Engineer: A glutamine on one of the target's helices sits amid the loops of our nanobody. The target is a DUF7673 domain-containing protein from Burkholderiales, possibly just one domain of it.

Target: MATLTDKEIEALRRLIGHAKRDSGQSRRVADFLLAWWNAAQCGGFDFTSMWGCDEAIIEDMITVFAFIGRNNAYPDSLGFESDFVAIIHEWRPELEE

Starting nanobody: QVQLVESGGGLVQPGGSLRLSCAASGFTFSIHSMSWVRQAPGEGFEWVSSIDPYGTVHDGDSAKGRFTTSRDDAKNTLYLQMSNLQPEDTGVYYCATTIGNPHAPRIRSWGQGTQVTVSS

In silico complex, binder last:
């Protein structure tokens, strides 16, 4: 089973924290994470959206993207399902109707 | 609110075919991922298949090669075409709305189910 390194866990936790806020960068981080979970349902991620994010957020996206590219693992299988449901609640409320 | 009504179940002989339908209402069907889930007598629930808003189907092990999942967004209807049915396919088949991982989807809402019985 795929596992995250400590650096990958910390990067992902910071991104989840950003995604649960209600700002322009928060929306971009939510788009990034939800595209990993299910792009067809939640929407894809426009790569140029990174240009609207702080450098620290971009670096965390790169860390997590590298994990995603190397591993066939979804965030629910890695223990983050409740966090991703919370991101759905904030940014895709139509999917909860 | 969300209403899912399955139909098309019944008694068939081994090797037979059935087409299940699920009529959906009370939500925007076209943006939701939908799944078929079944429960054999005395057993837990088994994910059969899912179909996303783009029409991409993800099959569970039991469906691969024998069952075809489709959707008609204009009719708010989910379908399961089952072929070469065997006794182990016996159970109650449920329509569900789902979110998240397309290979292990989180179920949001369930229908009442339709009974499929495969027996000589």
């Amino acid at each position: 089973m795929a596992t995250l390194t400590d650096k990958e866990i910390e990067a992902l936790r910071r991104l989840i924290g950003h995604a649960k806020r209600d700002s322009g960068q928060s929306r971009r981080v939510a788009d990034f994470l939800l595209a990993w979970w299910n792009a067809a349902q939640c929407g894809g991620f426009d790569f140029t959206s990174m240009w609207g994010c702080d450098e620290a957020i971009i670096e965390d996206m790169i860390t997590v993207f590298a994990f995603i590219g190397r591993n066939n693992a979804y965030p629910d299988s890695l223990g983050f399902e409740s966090d991703f449901v919370a991101i759905i609640h904030e940014w895709r409320p139509e999917l909860e109707e | 609110q969300v209403q899912l009504v399955e139909s098309g179940g019944g008694l068939v002989q081994p090797g037979g075919s059935l087409r299940l339908s699920c009529a959906a209402s009370g939500f925007t069907f076209s943006i939701h991922s939908m799944s078929w889930v079944r429960q054999a007598p005395g057993e837990g629930f088994e994910w059969v298949s899912s179909i996303d808003p783009y029409g991409t189907v993800h099959d569970g092990d039991s469906a691969k090669g024998r069952f075809t999942t489709s959707r008609d967004d204009a009719k708010n209807t989910l379908y399961l075409q089952m072929s070469n049915l065997q006794p182990e396919d016996t159970g109650v088949y449920y329509c569900a709305t789902t979110i998240g991982n397309p290979h292990a989807p989180r179920i949001r809402s369930w229908g009442q189910g339709t009974q499929v019985t495969v027996s000589s």

Analyst: That glutamine is the target's Q41, and the binder's CDR3 backbone hydrogen-bonds to it. Numbering runs sequentially along each chain, without an antibody scheme. All structures and binding changes here come from computer prediction, not from laboratory measurement.

Engineer: The first mutant is S33D, in the binder's CDR1. What happens to a serine that only grazes target N38 and Q41?

Analyst: With aspartate there, the nanobody is predicted to bind more tightly. D33 hydrogen-bonds to target N38 and rests against Q41, probably because its carboxylate reaches an amide that serine hardly can. This becomes the template, the design that further substitutions build on.

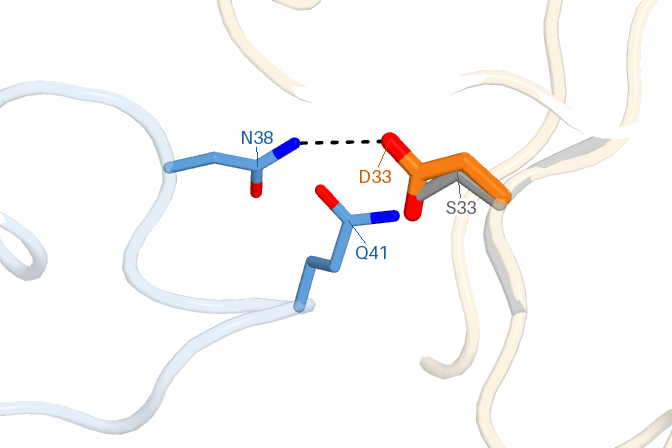
S33D beside target N38 and Q41, with the old side chain gray, the new one orange and target residues blue. Dashes in these pictures mark polar contacts in a single prediction; the text follows the consensus of the predictions, so the two can differ.

Engineer: How about P53I, N101M and P102I together? Binder P53, in CDR2, touches target A40. In CDR3, N101 lies against target Y74 and D76 and hydrogen-bonds to D76, while P102 contacts N38 and Y74.

Analyst: This is expected to be a much weaker binder, and it has no reliable placement on the target. Methionine cannot reproduce the hydrogen bond, and losing prolines may loosen the loops, but the causes can't be separated. The template stays.

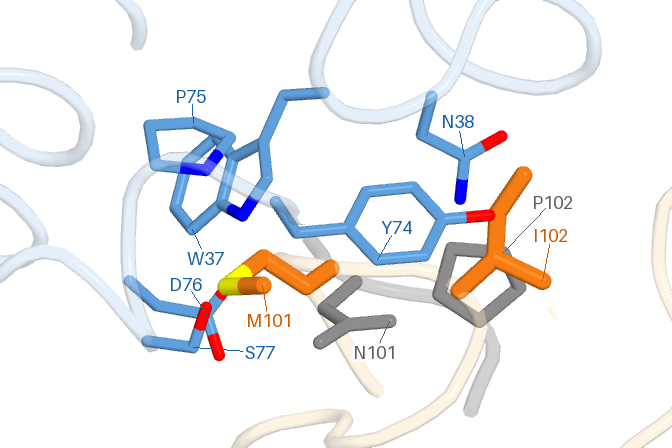
N101M and P102I laid onto the earlier design's pose, near target N38, Y74 and D76.

Engineer: And G100A? The backbone of this CDR3 glycine hydrogen-bonds to target N38 and Q41.

Analyst: That one methyl group is predicted to be very harmful, leaving the binding arrangement uncertain. The loop may need a backbone shape that favors glycine, or there may be no room for a side chain. G100 is kept.

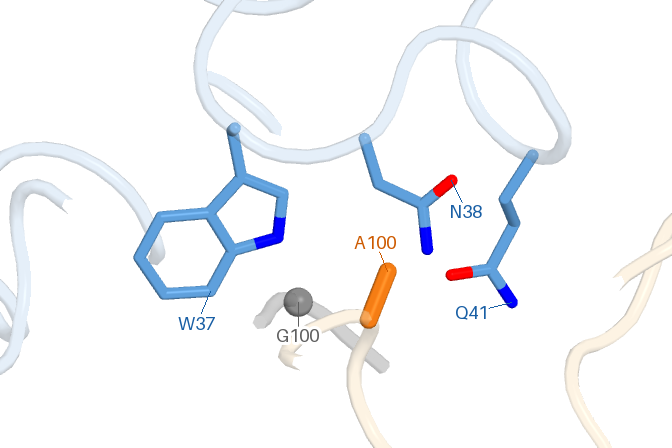
G100A with target W37, N38 and Q41.

Engineer: R108, late in CDR3, forms a salt bridge with target E96. What does R108I do?

Analyst: The mutant is predicted to bind far more tightly and becomes the template. I108 lies against target E96, while binder V2 gains contact with target E97 and binder H32 hydrogen-bonds to the backbone of target E94. A compact nonpolar side chain may let the target's tail settle closer, outweighing an exposed salt bridge.

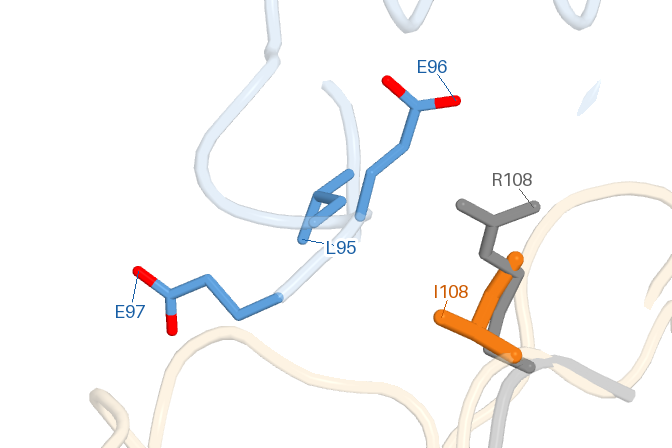
R108I with target L95, E96 and E97.

Engineer: In this template, binder D33 hydrogen-bonds to target N38 and Q41. What about D33Y?

Analyst: Predicted binding is much weaker, so aspartate stays. Y33 still touches target Q41, but the hydrogen bonds disappear. Binder I31 also loses target L95, and binder P53 loses A40 and Q41, which suggests that the ring pushes the neighboring loops away.

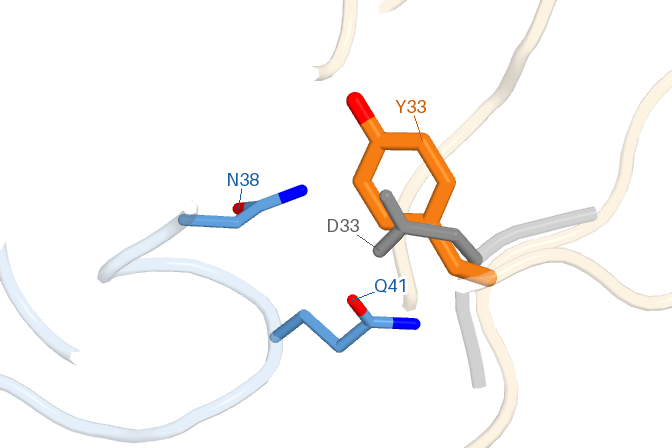
D33Y with target N38 and Q41.

Engineer: Binder I99 in CDR3 nestles against target Q41, I88 and L95. How does I99L fare?

Analyst: It is predicted to be harmless, with no real gain, and isn't adopted. L99 keeps target I88 and L95 and trades Q41 for W37, while binder H32 loses contact with L95. This largely hydrophobic patch seems to accept either isomer.

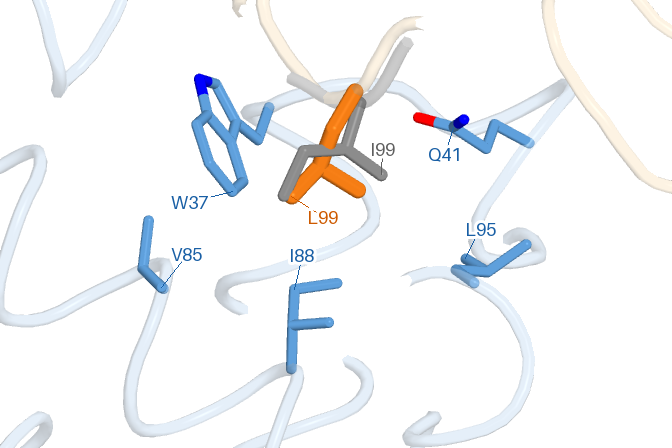
I99L with target W37, Q41, V85, I88 and L95.

Engineer: Suppose I99L, at that same patch, comes with F27L and T98R. Binder F27 just brushes target E97, and the backbone of T98 hydrogen-bonds to target Q41.

Analyst: The combination is predicted to bind far more weakly, with no dependable docking, and is dropped. Since I99L alone is tolerated, suspicion falls on the other substitutions. A long arginine might disturb the backbone beside target Q41, but F27L can't be excluded.

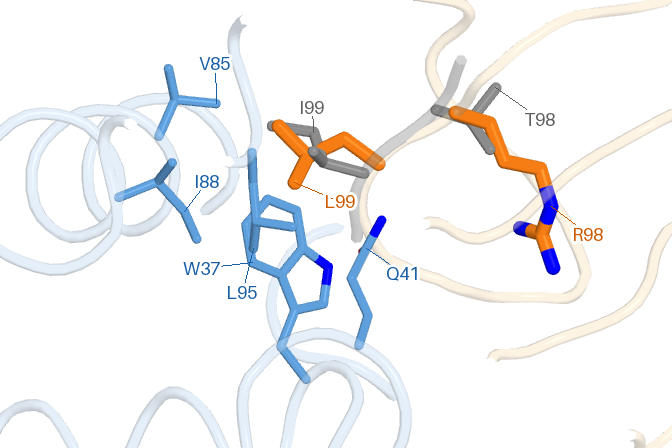
I99L and T98R with target W37, Q41, I88 and L95.

Engineer: What about G100D, at the glycine whose backbone bonds to target N38 and Q41?

Analyst: A much weaker binder is expected, and the model can't position it with confidence. Alanine and aspartate differ in chemistry yet fare alike, so having a side chain at all is the likely problem. The template keeps glycine.

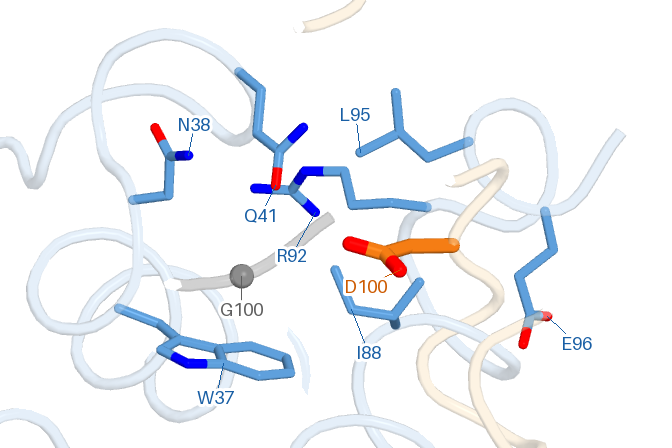
G100D laid onto the earlier design's pose, with target residues including W37, N38 and Q41.

Engineer: Next is D33F with I99W and N101M. Binder D33 bonds to target N38 and Q41, I99 touches Q41, I88 and L95, and N101 bonds to D76 beside Y74.

Analyst: Together they are predicted to be very harmful, and no trustworthy complex emerges. Large rings may crowd the site while polar bonds are lost. That fits D33Y, though no single substitution can be blamed. None is retained.

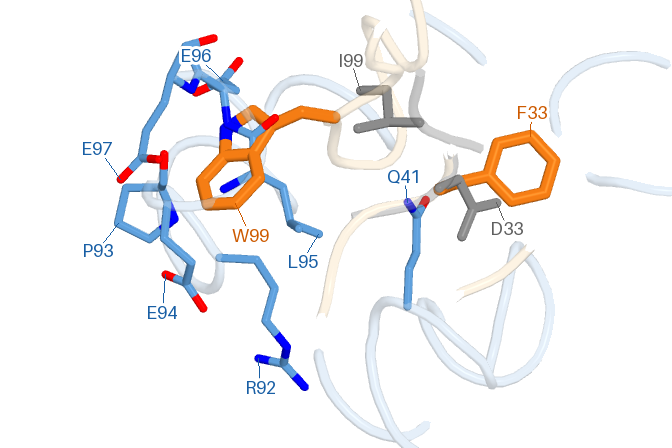
I99W and D33F laid onto the earlier design's pose, with target Q41 and R92 through E97.

Engineer: Now take F27R, D33T and P53K. Binder F27 skims target E97, D33 hydrogen-bonds to N38 and Q41, and P53 rests on A40 and Q41.

Analyst: This mutant is expected to be a stronger binder and is the new template. T33 hydrogen-bonds to target Q41, K53 only grazes A40 and Q41, and R27 finds no lasting partner. Binder V2 loses target E97, I31 loses L95, and H32 loses its bond to E94. The contacts don't explain the gain. Added positive charge may suit this acidic site, but no substitution can be credited individually.

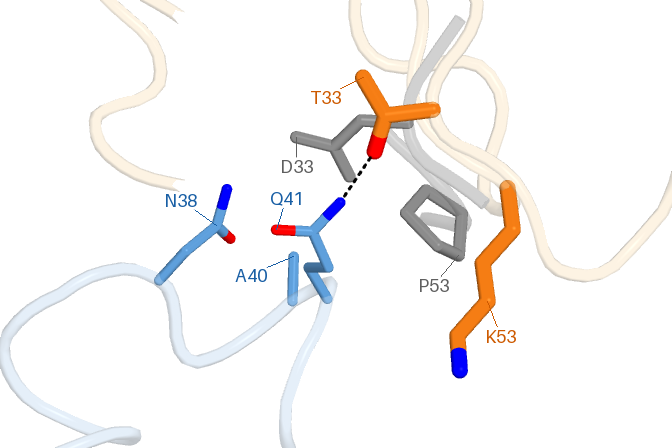
D33T and P53K with target N38, A40 and Q41.

Engineer: What of T28P, D52E and N101Y? Binder T28 and D52 have only faint contact with target E97 and A40, respectively, while N101 touches Y74 and bonds to D76.

Analyst: The trio is predicted to bind much more weakly, without a credible placement, and is set aside. Replacing N101 gives up the most substantial contacts, though the other substitutions could contribute.

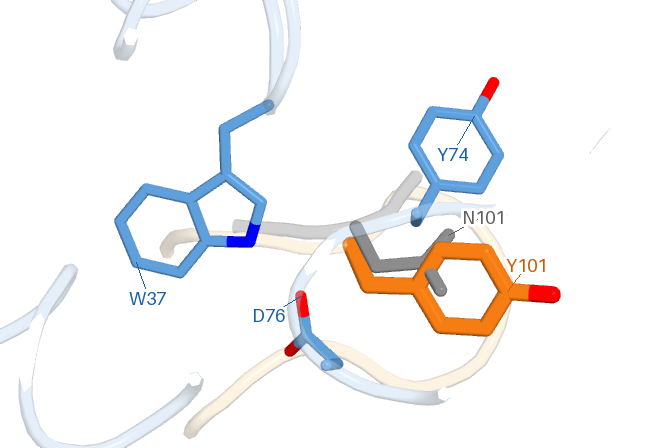
N101Y with target W37, Y74 and D76.

Engineer: Binder I108 sits against target E96. What if I108R puts the arginine back?

Analyst: The reversal is predicted to be harmful, so isoleucine stays. R108 touches target E96 and restores the salt bridge, but binder I99 loses its contact with target W37. Isoleucine is favored in both backgrounds, perhaps because it seats CDR3 better.

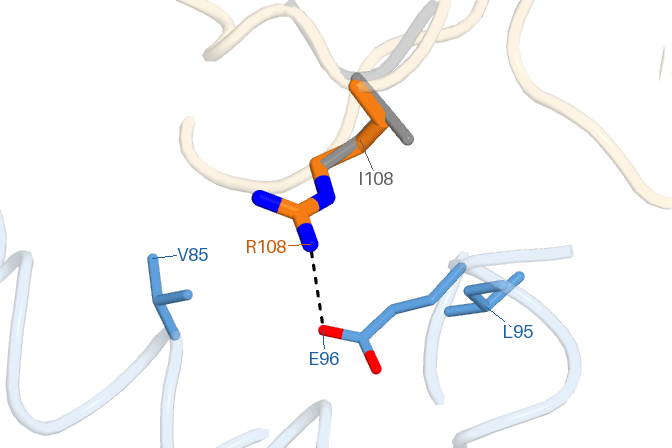
I108R with target V85, L95 and E96.

Engineer: Consider Y54D, N101S and I108T. Binder Y54 in CDR2 leans on target A40, N101 contacts Y74 and D76, and I108 contacts E96.

Analyst: This is expected to be a far weaker binder and isn't carried forward. S101 still touches target Y74 and hydrogen-bonds to D76, but D54 has no stable contact, T108 merely brushes target L95, and binder I99 loses target W37. Thinner packing may be responsible. Keeping the bond to D76 is not enough in this combination.

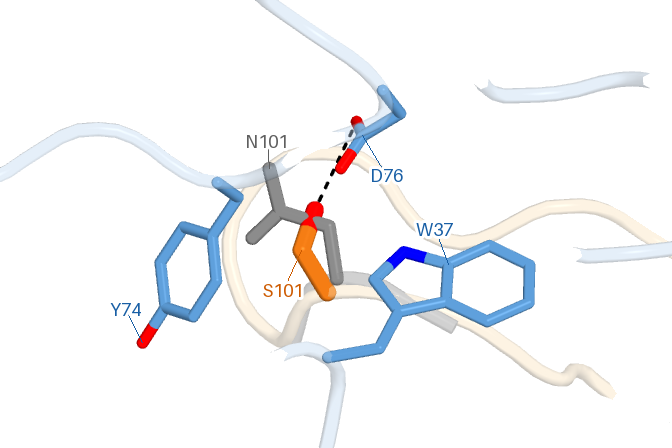
N101S with target W37, Y74 and D76.

Engineer: And N101Y alone, replacing the asparagine that lies against target Y74 and bonds to D76?

Analyst: By itself it is predicted to bind far more weakly, and its position on the target is unresolved. It could therefore account for the earlier result with T28P and D52E. Tyrosine is probably too long to bond where asparagine does, so N101 stays.

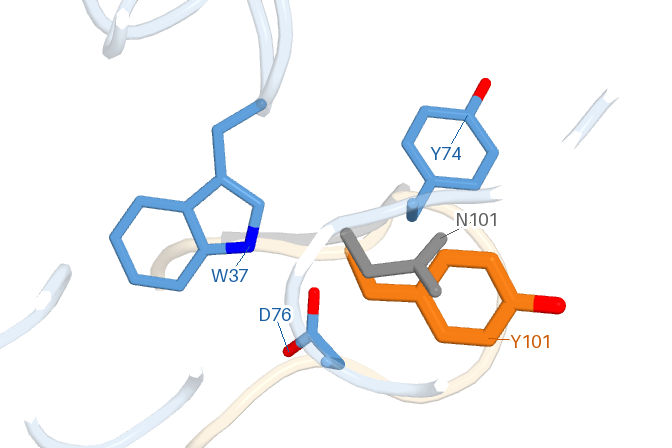
N101Y on its own, with target W37, Y74 and D76.

Engineer: How does Y54E affect the binder tyrosine that rests on target A40?

Analyst: Binding is predicted to be about the same, and the template is unchanged. E54 makes only slight contact with target A40, so the ring seems to contribute little.

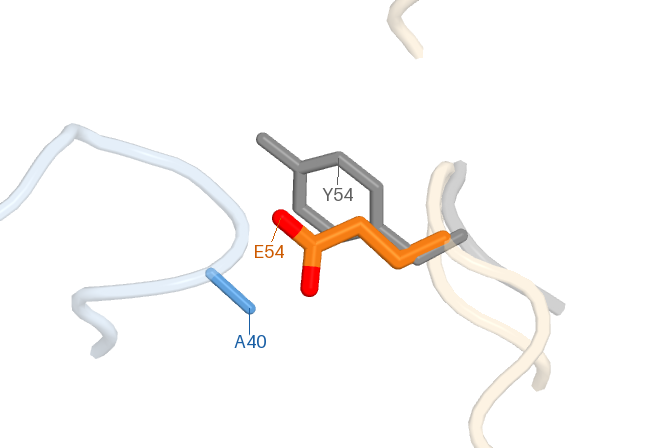
Y54E with target A40.

Engineer: And Y54A, at that same contact with target A40?

Analyst: It is predicted to be harmless too, though it offers no reason to replace tyrosine. A54 has no persistent target contact, which supports reading this position as peripheral.

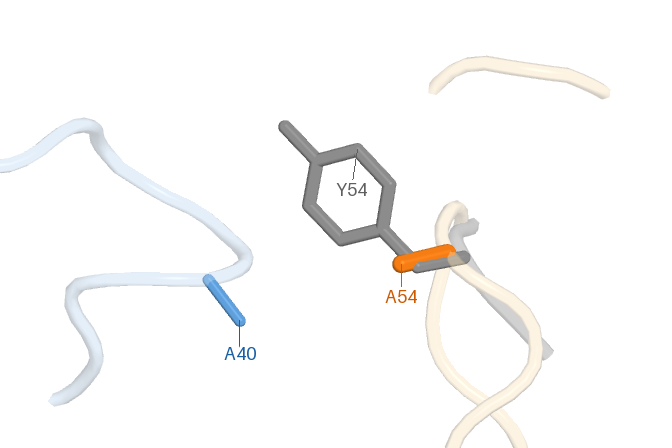
Y54A with target A40.

Engineer: What about P102H, H103Y and I108T? Binder P102 contacts target N38 and Y74, H103 contacts Y74, and I108 contacts E96.

Analyst: The set is predicted to be very harmful and is left out. H102 touches and hydrogen-bonds to target N38 and Y74, but Y103 hardly reaches Y74, and T108 only skims L95. The new bonds may not repay the loss of packing and proline's rigidity. I108T appears in both this mutant and the one with Y54D, but never alone.

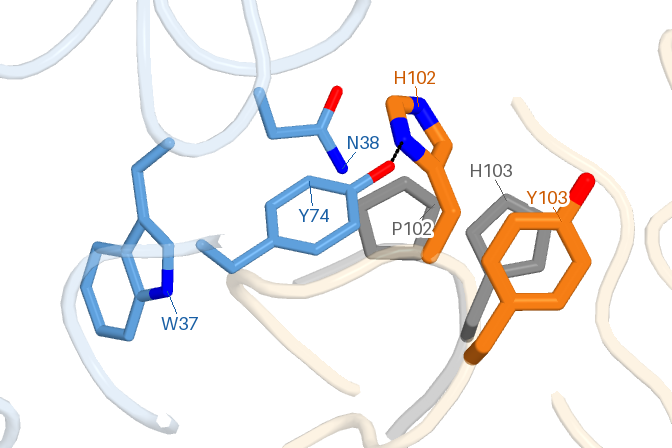
P102H and H103Y with target W37, N38 and Y74.

Engineer: Which design comes out best overall?

Analyst: The current template, which differs from the start by F27R, S33T, P53K and R108I. It is predicted to bind far more tightly than the starting nanobody, with a confidently modelled interface.

Final nanobody: QVQLVESGGGLVQPGGSLRLSCAASGRTFSIHTMSWVRQAPGEGFEWVSSIDKYGTVHDGDSAKGRFTTSRDDAKNTLYLQMSNLQPEDTGVYYCATTIGNPHAPRIISWGQGTQVTVSS

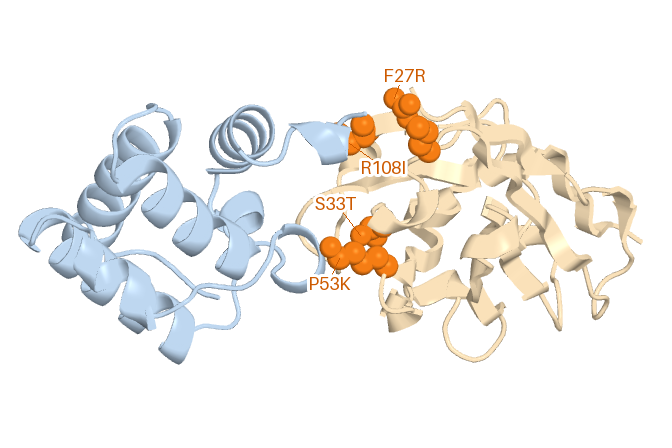
The whole final complex, with the target pale blue, the binder pale orange and side chains that differ from the start as orange spheres.

Engineer: So what does this target want from a binder?

Analyst: The predictions favor an interface carried mainly by CDR3. The backbones of binder T98 and G100 bond to target Q41, with G100 also bonding to N38, and position 100 appears to need glycine. Binder position 99 suits isoleucine or leucine against the hydrophobic patch around target W37 and I88, and position 101 suits asparagine facing target D76. Binder P102 and H103 cover target Y74 and R106 pairs with target E81, though none of these is changed in isolation.

At binder position 108, the predictions prefer isoleucine to arginine, despite the salt bridge available with target E96. At binder position 33 they favor a small hydrogen-bonding residue, such as aspartate or threonine, near target Q41, while binder position 54 is permissive. They argue against side chains at 100, aromatic rings at 33 or 101, and trading close packing for extra polar bonds.